Side-chain swaps in a nanobody against a Nitrospinaceae recombinase

The target is a resolvase/invertase-type recombinase catalytic domain-containing protein from Nitrospinaceae.

Target sequence: MADPPDIDIERRLEDLHTAANKLNIEVVFSDLSDPEFPAKSGLCKIHGRDIILLDRTLPPAQQIEVLLETLRQFDLETIFLAAWIRDRLERPET

Starting nanobody, numbered sequentially along the chain: QVQLVESGGGLVQVGGSLRLSCVVSGSAFSNYAVGWYRQAPGKRREMVADINALGRTNYAGSVKGRFTISRDNAKKTSYLQMNNVKPEDTGVYYCRLETRRDYWGQGTQVTVSS

Predicted starting complex, target first:
């Protein structure tokens, strides 16, 4: 059974996923460790559409950071964001 | 906990139609892609159709033009409309919710008879 702290991480991932969808950005979970077609998590374009490719094998905290960094690149003034997202995006990256 | 329940399977004659449903509970359904897969005895499970959170659909070549996937986010349900069915459509049909951790339903049997 899941540890109670995992509930907060799952909620954060859902909030970020919702924000991406509001920007018309598809979030795709995939195993990116295939050595024949290596890829990194992040923003890409497929057939002219914005897609966030998330490595399914990354720790959830790292998936959160990929989503945050990707969203930073977009104009977020036109969508509702959970407060924690806007707060986090106002911080410099370390 | 996330649960997926397929329904609507059964016996259908070649050329006939059948509508499958997948009801999802315990998740933020509208954020995630839903896929339908099928497996005949002795064969690998194969993708049939999927629909993402933005409404974009993809179909296996063998079903394109005959099957239609849809979703109703208010009912947390995905539908697979199967038209002009063929014997090769026989199998157990599964729905998949494509979250960080994939969730699968129990499957519903579709049998196409001549």
């Amino acid at each position: 059974m899941a540890d109670p702290p995992d509930i907060d991480i799952e909620r954060r991932l859902e909030d970020l996923h919702t924000a991406a969808n509001k920007l018309n950005i598809e979030v795709v979970f995939s195993d990116l460790s295939d050595p024949e077609f290596p890829a990194k998590s992040g923003l890409c374009k497929i057939h002219g559409r914005d897609i966030i490719l998330l490595d399914r094998t990354l720790p959830p905290a790292q998936q959160i950071e990929v989503l945050l960094e990707t969203l930073r690149q977009f104009d977020l003034e036109t969508i509702f964001l959970a407060a924690w997202i806007r707060d986090r995006l106002e911080r410099p990256e370390t | 906990q996330v649960q997926l329940v397929e329904s609507g399977g059964g016996l259908v004659q070649v050329g006939g139609s059948l509508r499958l449903s997948c009801v999802v509970s315990g998740s933020a359904f509208s954020n995630y892609a839903v896929g339908w897969y099928r497996q005949a005895p002795g064969k690998r499970r194969e993708m049939v159709a999927d629909i993402n959170a933005l409404g974009r659909t993809n179909y296996a070549g063998s079903v394109k033009g005959r099957f239609t996937i849809s979703r109703d986010n208010a009912k947390k349900t995905s539908y697979l409309q199967m038209n002009n069915v063929k014997p090769e459509d026989t199998g157990v049909y599964y729905c998949r919710l494509e979250t960080r951790r994939d969730y699968w339903g129990q499957g519903t049997q579709v049998t196409v008879s001549s």

All structures and binding outcomes here come from prediction, and none has been measured.

Does swapping the binder's asparagine 31 to tryptophan and tyrosine 32 to leucine improve recognition of the target?

Result: No, predicted recognition is far worse, so the starting design remains the reference, the design each variant is built from and compared with. In its CDR1 loop, Asn31 hydrogen-bonds to the target's Glu14, His17, Thr18 and Asn21, while Tyr32 rests against His17. The variant cannot be placed with confidence. Tryptophan may be too bulky for this helical surface, or the tyrosine ring may be missed.

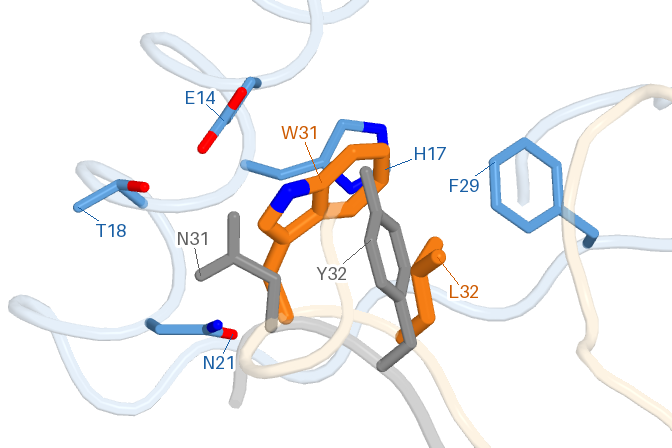
Asparagine 31 to tryptophan and tyrosine 32 to leucine near the target's Glu14, His17, Thr18 and Asn21, with old side chains gray, new ones orange and target residues blue. Here and below, any dashes link polar atoms that lie close in one sampled model; the text counts only contacts that most of the models share.

How is binding affected by swapping tyrosine 32 to asparagine and threonine 99 to tyrosine?

Result: Very negatively, by prediction, and the reference stays. No reliable binding arrangement emerges. Asparagine removes the ring that lay against the target's His17, while tyrosine adds bulk in CDR3, where Thr99 only grazed the target's Phe29 and Arg56. Either could be responsible.

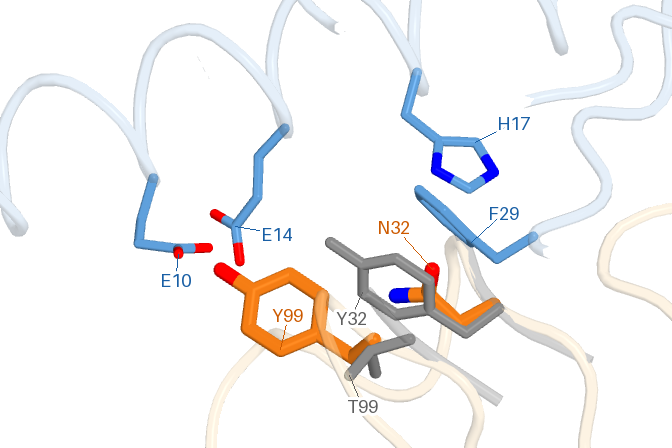
Tyrosine 32 to asparagine and threonine 99 to tyrosine, overlaid on the reference pose near the target's Glu10, Glu14, His17 and Phe29.

Is the variant with leucine 54 to arginine and arginine 56 to lysine a stronger binder, a weaker binder, or unchanged?

Result: A much weaker predicted binder, which is set aside. In CDR2, Leu54 lies against the target's Asn21, Asn24 and Glu26, and the binder's Arg56 sits against the target's Arg49 despite their like charges. The variant has no dependable pose. Lysine preserves the charge at 56, so replacing a hydrophobic side chain with a charged one at 54 seems the likelier cause.

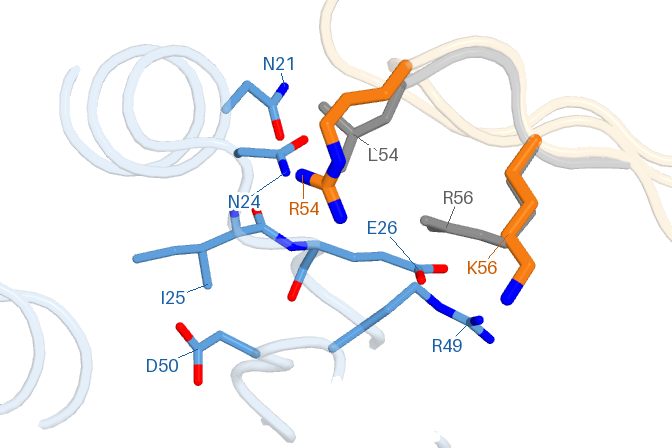
Leucine 54 to arginine and arginine 56 to lysine, overlaid on the reference pose near the target's Asn21, Asn24, Glu26 and Arg49.

Weaker or stronger: the binder with asparagine 31 to serine and alanine 53 to threonine?

Result: Far weaker in the prediction, so neither swap is kept. The model finds no convincing placement. Serine may be too small to cover the target's His17 and Thr18 as Asn31 does. Alternatively, branched threonine may fit poorly in CDR2, where Ala53 just brushed the target's Asn21.

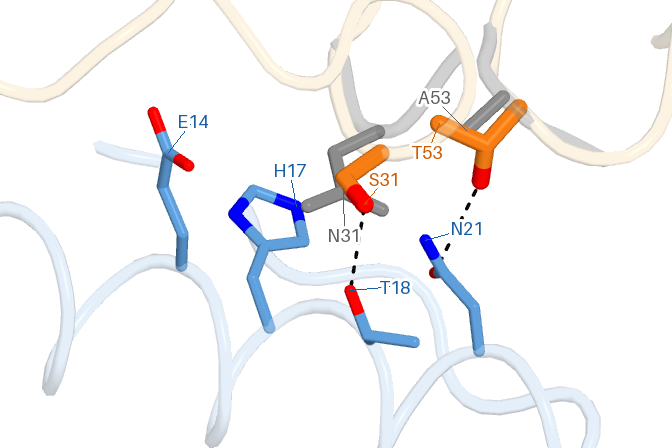
Asparagine 31 to serine and alanine 53 to threonine near the target's Glu14, His17, Thr18 and Asn21.

Does swapping alanine 28 to arginine and serine 30 to glycine improve recognition?

Result: Yes, predicted recognition improves, and this variant becomes the reference. In CDR1, Ala28 hardly reached the target's Glu14. Arg28 lies against it, makes hydrogen bonds with it that involve both backbones, forms a salt bridge with the target's Asp15 and hydrogen-bonds to Thr18. Gly30, like the serine before it, only skims the target's Asn21. A long, positive side chain suits this acidic stretch of helix and probably explains the gain, though glycine may help by changing the loop's flexibility.

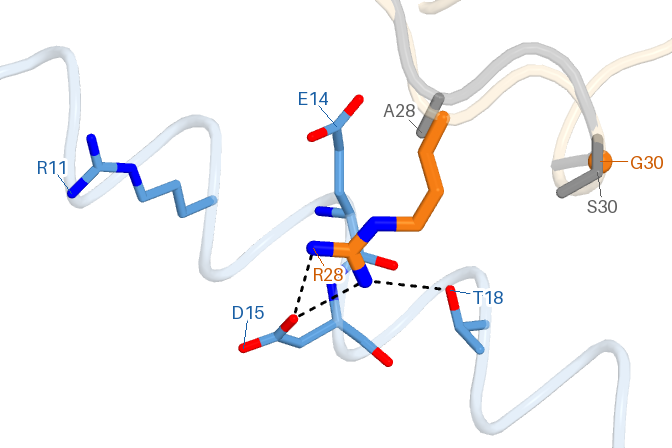
Alanine 28 to arginine and serine 30 to glycine, with the target's Arg11, Glu14, Asp15 and Thr18.

What happens to binding with threonine 99 to isoleucine and arginine 101 to tyrosine?

Result: Predicted binding suffers greatly, and the reference stands. Both CDR3 positions stay at the fringe, with 99 grazing the target's Phe29 and Arg56 and 101 grazing that same arginine. Elsewhere, the binder's Arg28 loses its hydrogen bond to the backbone of the target's Glu14. These small differences do not explain so large a drop.

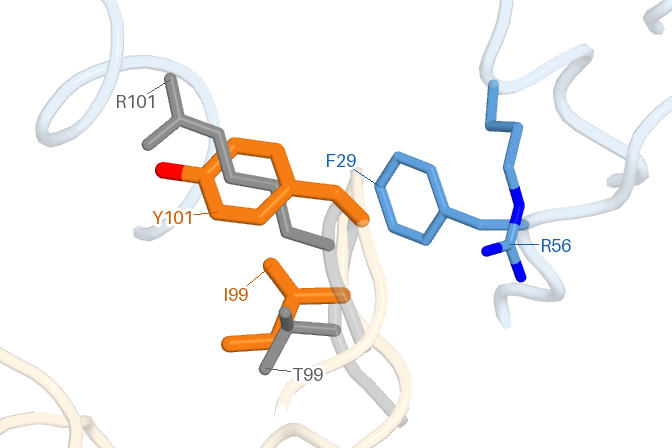
Threonine 99 to isoleucine and arginine 101 to tyrosine near the target's Phe29 and Arg56.

Sort the variant with arginine 28 to alanine and arginine 100 to serine into one of three bins: stronger binder, weaker binder, or no change.

Result: Weaker binder, by a wide predicted margin, and it is dropped. No trustworthy pose remains. Alanine cannot reproduce Arg28's side-chain bonds to the target helix. In CDR3, Arg100 lay against the target's Phe29 and Gln63, with its backbone hydrogen-bonded to the target's Arg56. Since the starting design holds a pose with Ala28, shortening residue 100 probably adds to the damage.

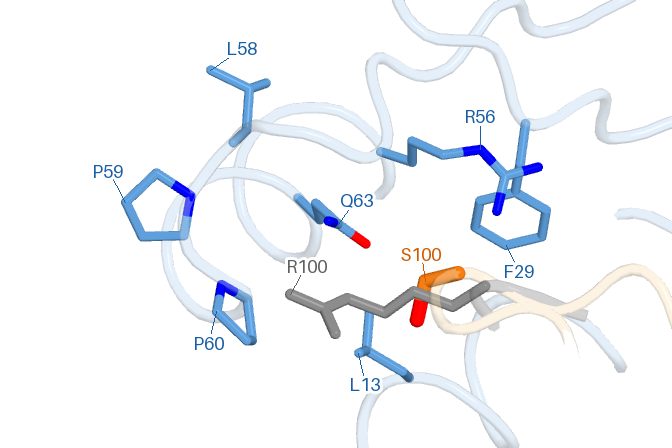
Arginine 100 to serine, with the target's Phe29, Arg56, Pro60 and Gln63.

Is the binder weaker or stronger with glycine 30 to leucine and arginine 101 to tyrosine?

Result: Far weaker, as modelled, so the reference holds. Gly30 and Arg101 made only glancing contact, with the target's Asn21 and Arg56 respectively, yet the variant has no credible pose. Tyr101 is shared with an earlier poor variant and is therefore suspect, although leucine could also distort CDR1.

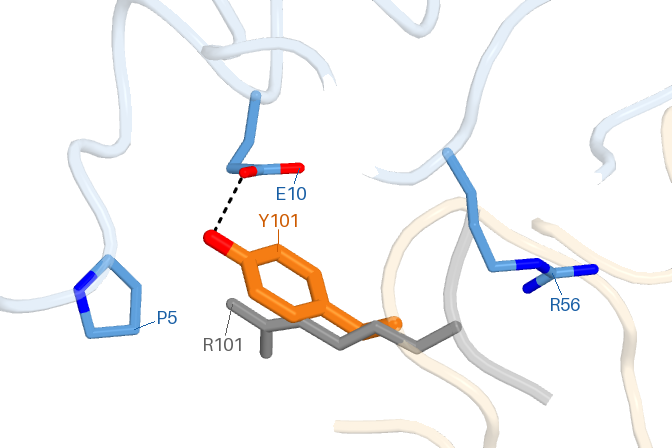
Arginine 101 to tyrosine near the target's Pro5, Glu10 and Arg56.

Do leucine 54 to glutamate and arginine 56 to serine confer improved recognition?

Result: No, computed recognition worsens sharply, and both swaps are discarded. The variant's position on the target is uncertain. Serine removes the positive charge beside the target's Arg49, but glutamate puts a negative one where Leu54 touched the target's Glu26. Both charges have now fared poorly at 54, suggesting a preference for hydrophobic contact, though each came with a swap at 56.

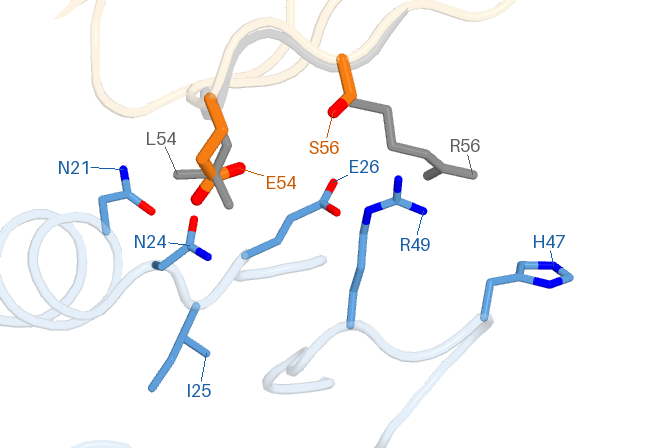
Leucine 54 to glutamate and arginine 56 to serine, overlaid on the reference pose near the target's Asn21, Asn24, Glu26 and Arg49.

How is binding affected by asparagine 31 to isoleucine and leucine 54 to phenylalanine?

Result: Positively, by prediction, and this becomes the reference. Ile31 gives up most of asparagine's hydrogen bonding, keeping a backbone bond to the target's His17, and nestles against Glu14, His17 and Thr18. Phe54 retains leucine's contacts with the target's Asn21, Asn24 and Glu26 and also reaches Ile25.

Elsewhere, the binder's Arg28 settles against the target's Asp15, Tyr32 meets the target's Glu14, and the backbone of Thr99 bonds to the target's Arg56, while Arg100 leaves the target's Gln63. Even polar residues offer carbon surface to pack against, so a closer hydrophobic fit may explain the gain. Neither swap can be credited alone.

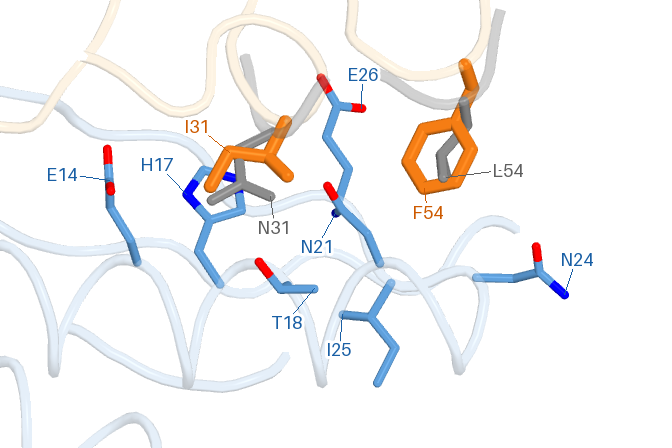
Asparagine 31 to isoleucine and leucine 54 to phenylalanine, with the target's Glu14, His17, Thr18, Asn21, Asn24, Ile25 and Glu26.

Stronger binder, weaker binder, or no change: where does the variant with glutamate 98 to glutamine and tyrosine 103 to asparagine belong?

Result: Stronger predicted binder, and it takes over as the reference. Residue 98 only brushes the target's Phe29 before and after, and residue 103 has no lasting target contact in either form. Nearby in CDR3, Arg100 regains the target's Gln63 and Asp102 rests against the target's Arg56, while in CDR1 Ile31 loses the target's Thr18. Direct contacts do not explain the gain, which may come from a shift in CDR3 or from removing a negative charge near an acidic target.

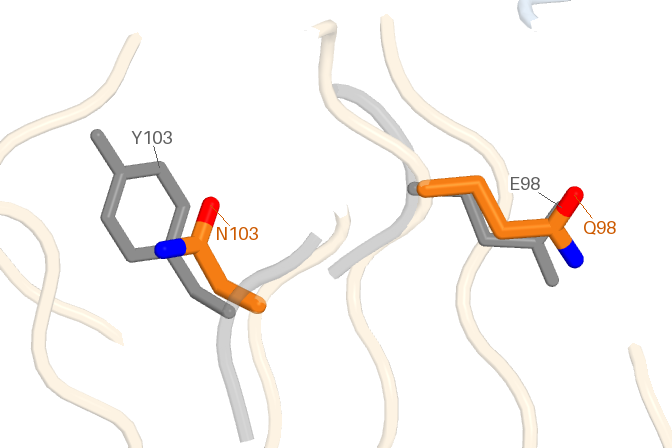
Glutamate 98 to glutamine and tyrosine 103 to asparagine, with no target residue close enough to be drawn.

Weaker or stronger: the binder with arginine 28 to threonine and asparagine 52 to phenylalanine?

Result: Much weaker in the model, leaving the reference in place. By now Arg28 forms salt bridges with the target's Glu14 and Asp15, whereas Thr28 manages only a hydrogen bond to Glu14. In CDR2, Phe52 still touches the target's Glu26 but lacks asparagine's hydrogen bond to it. The binder's Arg56 moves off the target's Arg49 to pair with Glu26, and Arg100 loses its backbone bond to the target's Arg56. The new salt bridge apparently cannot offset these losses.

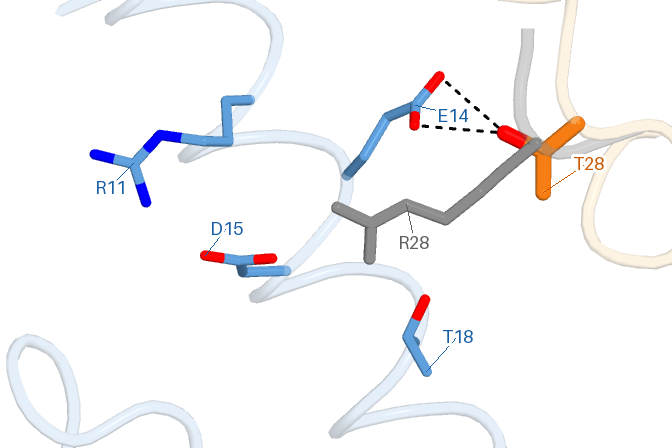
Arginine 28 to threonine, with the target's Arg11, Glu14, Asp15 and Thr18.

Is recognition improved by arginine 28 to asparagine and arginine 101 to lysine?

Result: No, predicted recognition worsens, and the reference is retained. Short, neutral Asn28 scarcely touches the target's Glu14 and Thr18. In the current reference Arg101 forms a salt bridge with the target's Glu10, which Lys101 only grazes despite having the same charge. Both swaps give up charge pairing with the acidic helix, a plausible reason for the decline.

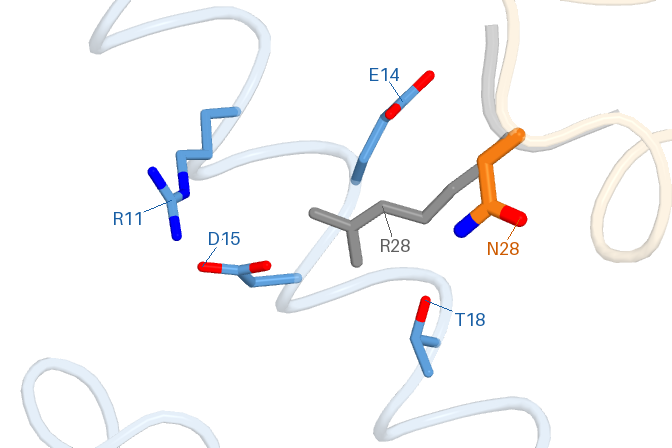
Arginine 28 to asparagine, with the target's Arg11, Glu14, Asp15 and Thr18.

How does binding respond to arginine 28 to tryptophan and arginine 101 to glycine?

Result: Very negatively, according to the prediction, and the variant is not kept. It has no well-defined pose. Tryptophan offers bulk but no charge to the target's Glu14 and Asp15, so size alone seems not to replace arginine. Glycine also removes the salt bridge to the target's Glu10 and may loosen CDR3.

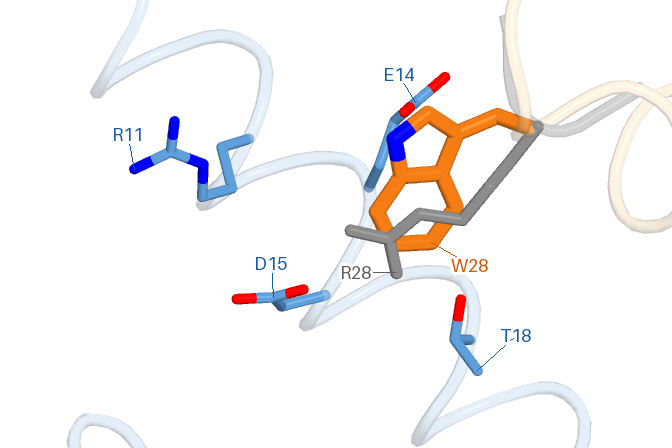
Arginine 28 to tryptophan, overlaid on the reference pose near the target's Arg11, Glu14, Asp15 and Thr18.

Which bin fits arginine 56 to lysine together with arginine 101 to asparagine: stronger binder, weaker binder, or no change?

Result: Essentially no change in predicted binding, so the reference stays. Lys56 makes no steady contact, ending the like-charge encounter with the target's Arg49, and Asn101 loses the salt bridge to the target's Glu10. The binder's Ile31 regains the target's Thr18, while Arg100 slips off Gln63. Relief from repulsion may balance the lost bridge, or neither may matter much. This strengthens the suspicion that Arg54 was the problem in the earlier Lys56 variant.

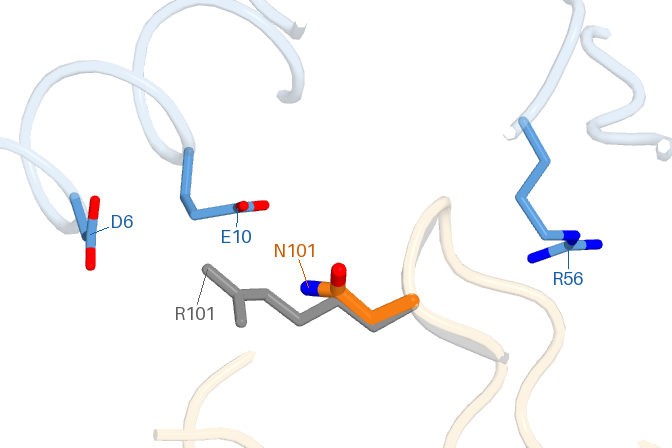
Arginine 101 to asparagine near the target's Asp6, Glu10 and Arg56.

Is the binder weaker or stronger with tyrosine 32 to aspartate and arginine 101 to phenylalanine?

Result: Far weaker by prediction, and the reference is unchanged. Tyr32 hydrogen-bonds to the target's Glu14 and lies against both it and His17, whereas Asp32 hardly meets His17 and brings negative charge toward the acidic helix. Phe101 touches the target's Glu10 without a salt bridge. The binder's Arg100 gains contact with the target's Leu13, but it and Arg28 lose hydrogen bonds involving backbone. As Asn101 was tolerated, the lost tyrosine or the new ring at 101 probably matters more than the missing bridge.

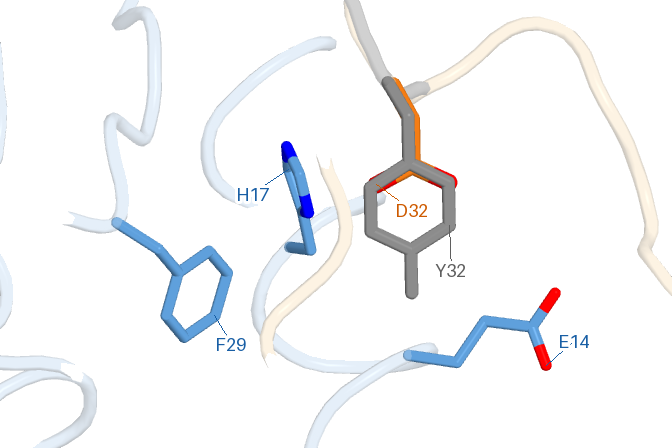
Tyrosine 32 to aspartate, with the target's Glu14, His17 and Phe29.

Do serine 27 to asparagine and aspartate 102 to proline confer improved recognition?

Result: No, predicted recognition worsens, and neither swap is adopted. In CDR1, Asn27 gains a hydrogen bond to the target's Glu14, which serine only skimmed. Pro102 rests against the target's Arg56 as aspartate did, but without the complementary charge. The binder's Arg96 moves away from that arginine and Thr99 loses its backbone bond to it, while Arg100 picks up the target's Leu13. Proline may reshape CDR3 at a cost the new bond does not repay.

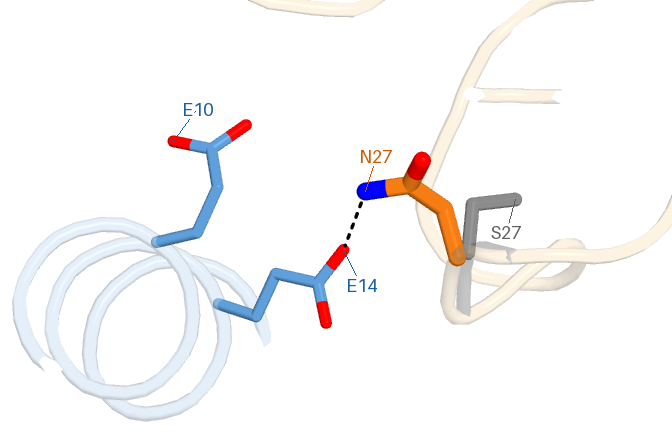
Serine 27 to asparagine near the target's Glu10 and Glu14.

The best design overall carries Arg28, Gly30, Ile31, Phe54, Gln98 and Asn103. It is predicted to bind far better than the start, with a confidently modelled interface.

Final sequence: QVQLVESGGGLVQVGGSLRLSCVVSGSRFGIYAVGWYRQAPGKRREMVADINAFGRTNYAGSVKGRFTISRDNAKKTSYLQMNNVKPEDTGVYYCRLQTRRDNWGQGTQVTVSS

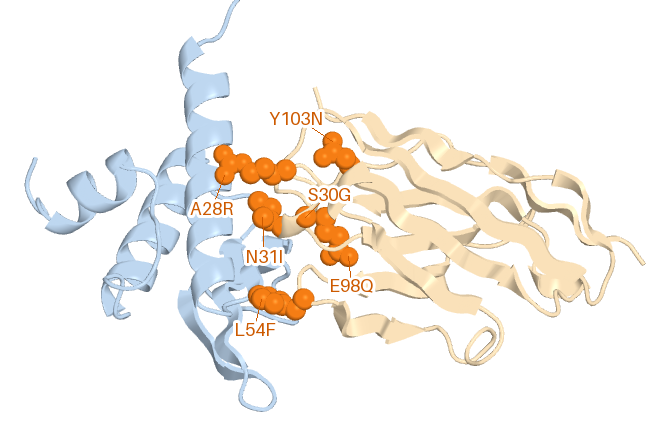
The whole final complex, with the target pale blue, the binder pale orange and the side chains that differ from the start as orange spheres.

Because every variant pairs two swaps, preferences at single positions are inferences. Against the target helix bearing Glu14, Asp15 and His17, the predictions favor arginine at binder position 28, a medium-sized hydrophobic residue such as isoleucine at 31, and tyrosine at 32. Around the target's Asn21 to Glu26, they favor phenylalanine at 54 and a hydrogen-bonding asparagine at 52. In CDR3 they favor the long Arg100, which reaches the target's Glu10, Phe29, Pro60 and Gln63, with Thr99 and Asp102 beside the target's Arg56. Glutamine at 98 and asparagine at 103 appear to help indirectly, and the binder's Arg56 and Arg101 tolerate a joint change to lysine and asparagine.

The predictions disfavor variants that lose Arg28, Tyr32 or Arg100, or that put a charge at 54, an aromatic ring at 101 or proline at 102.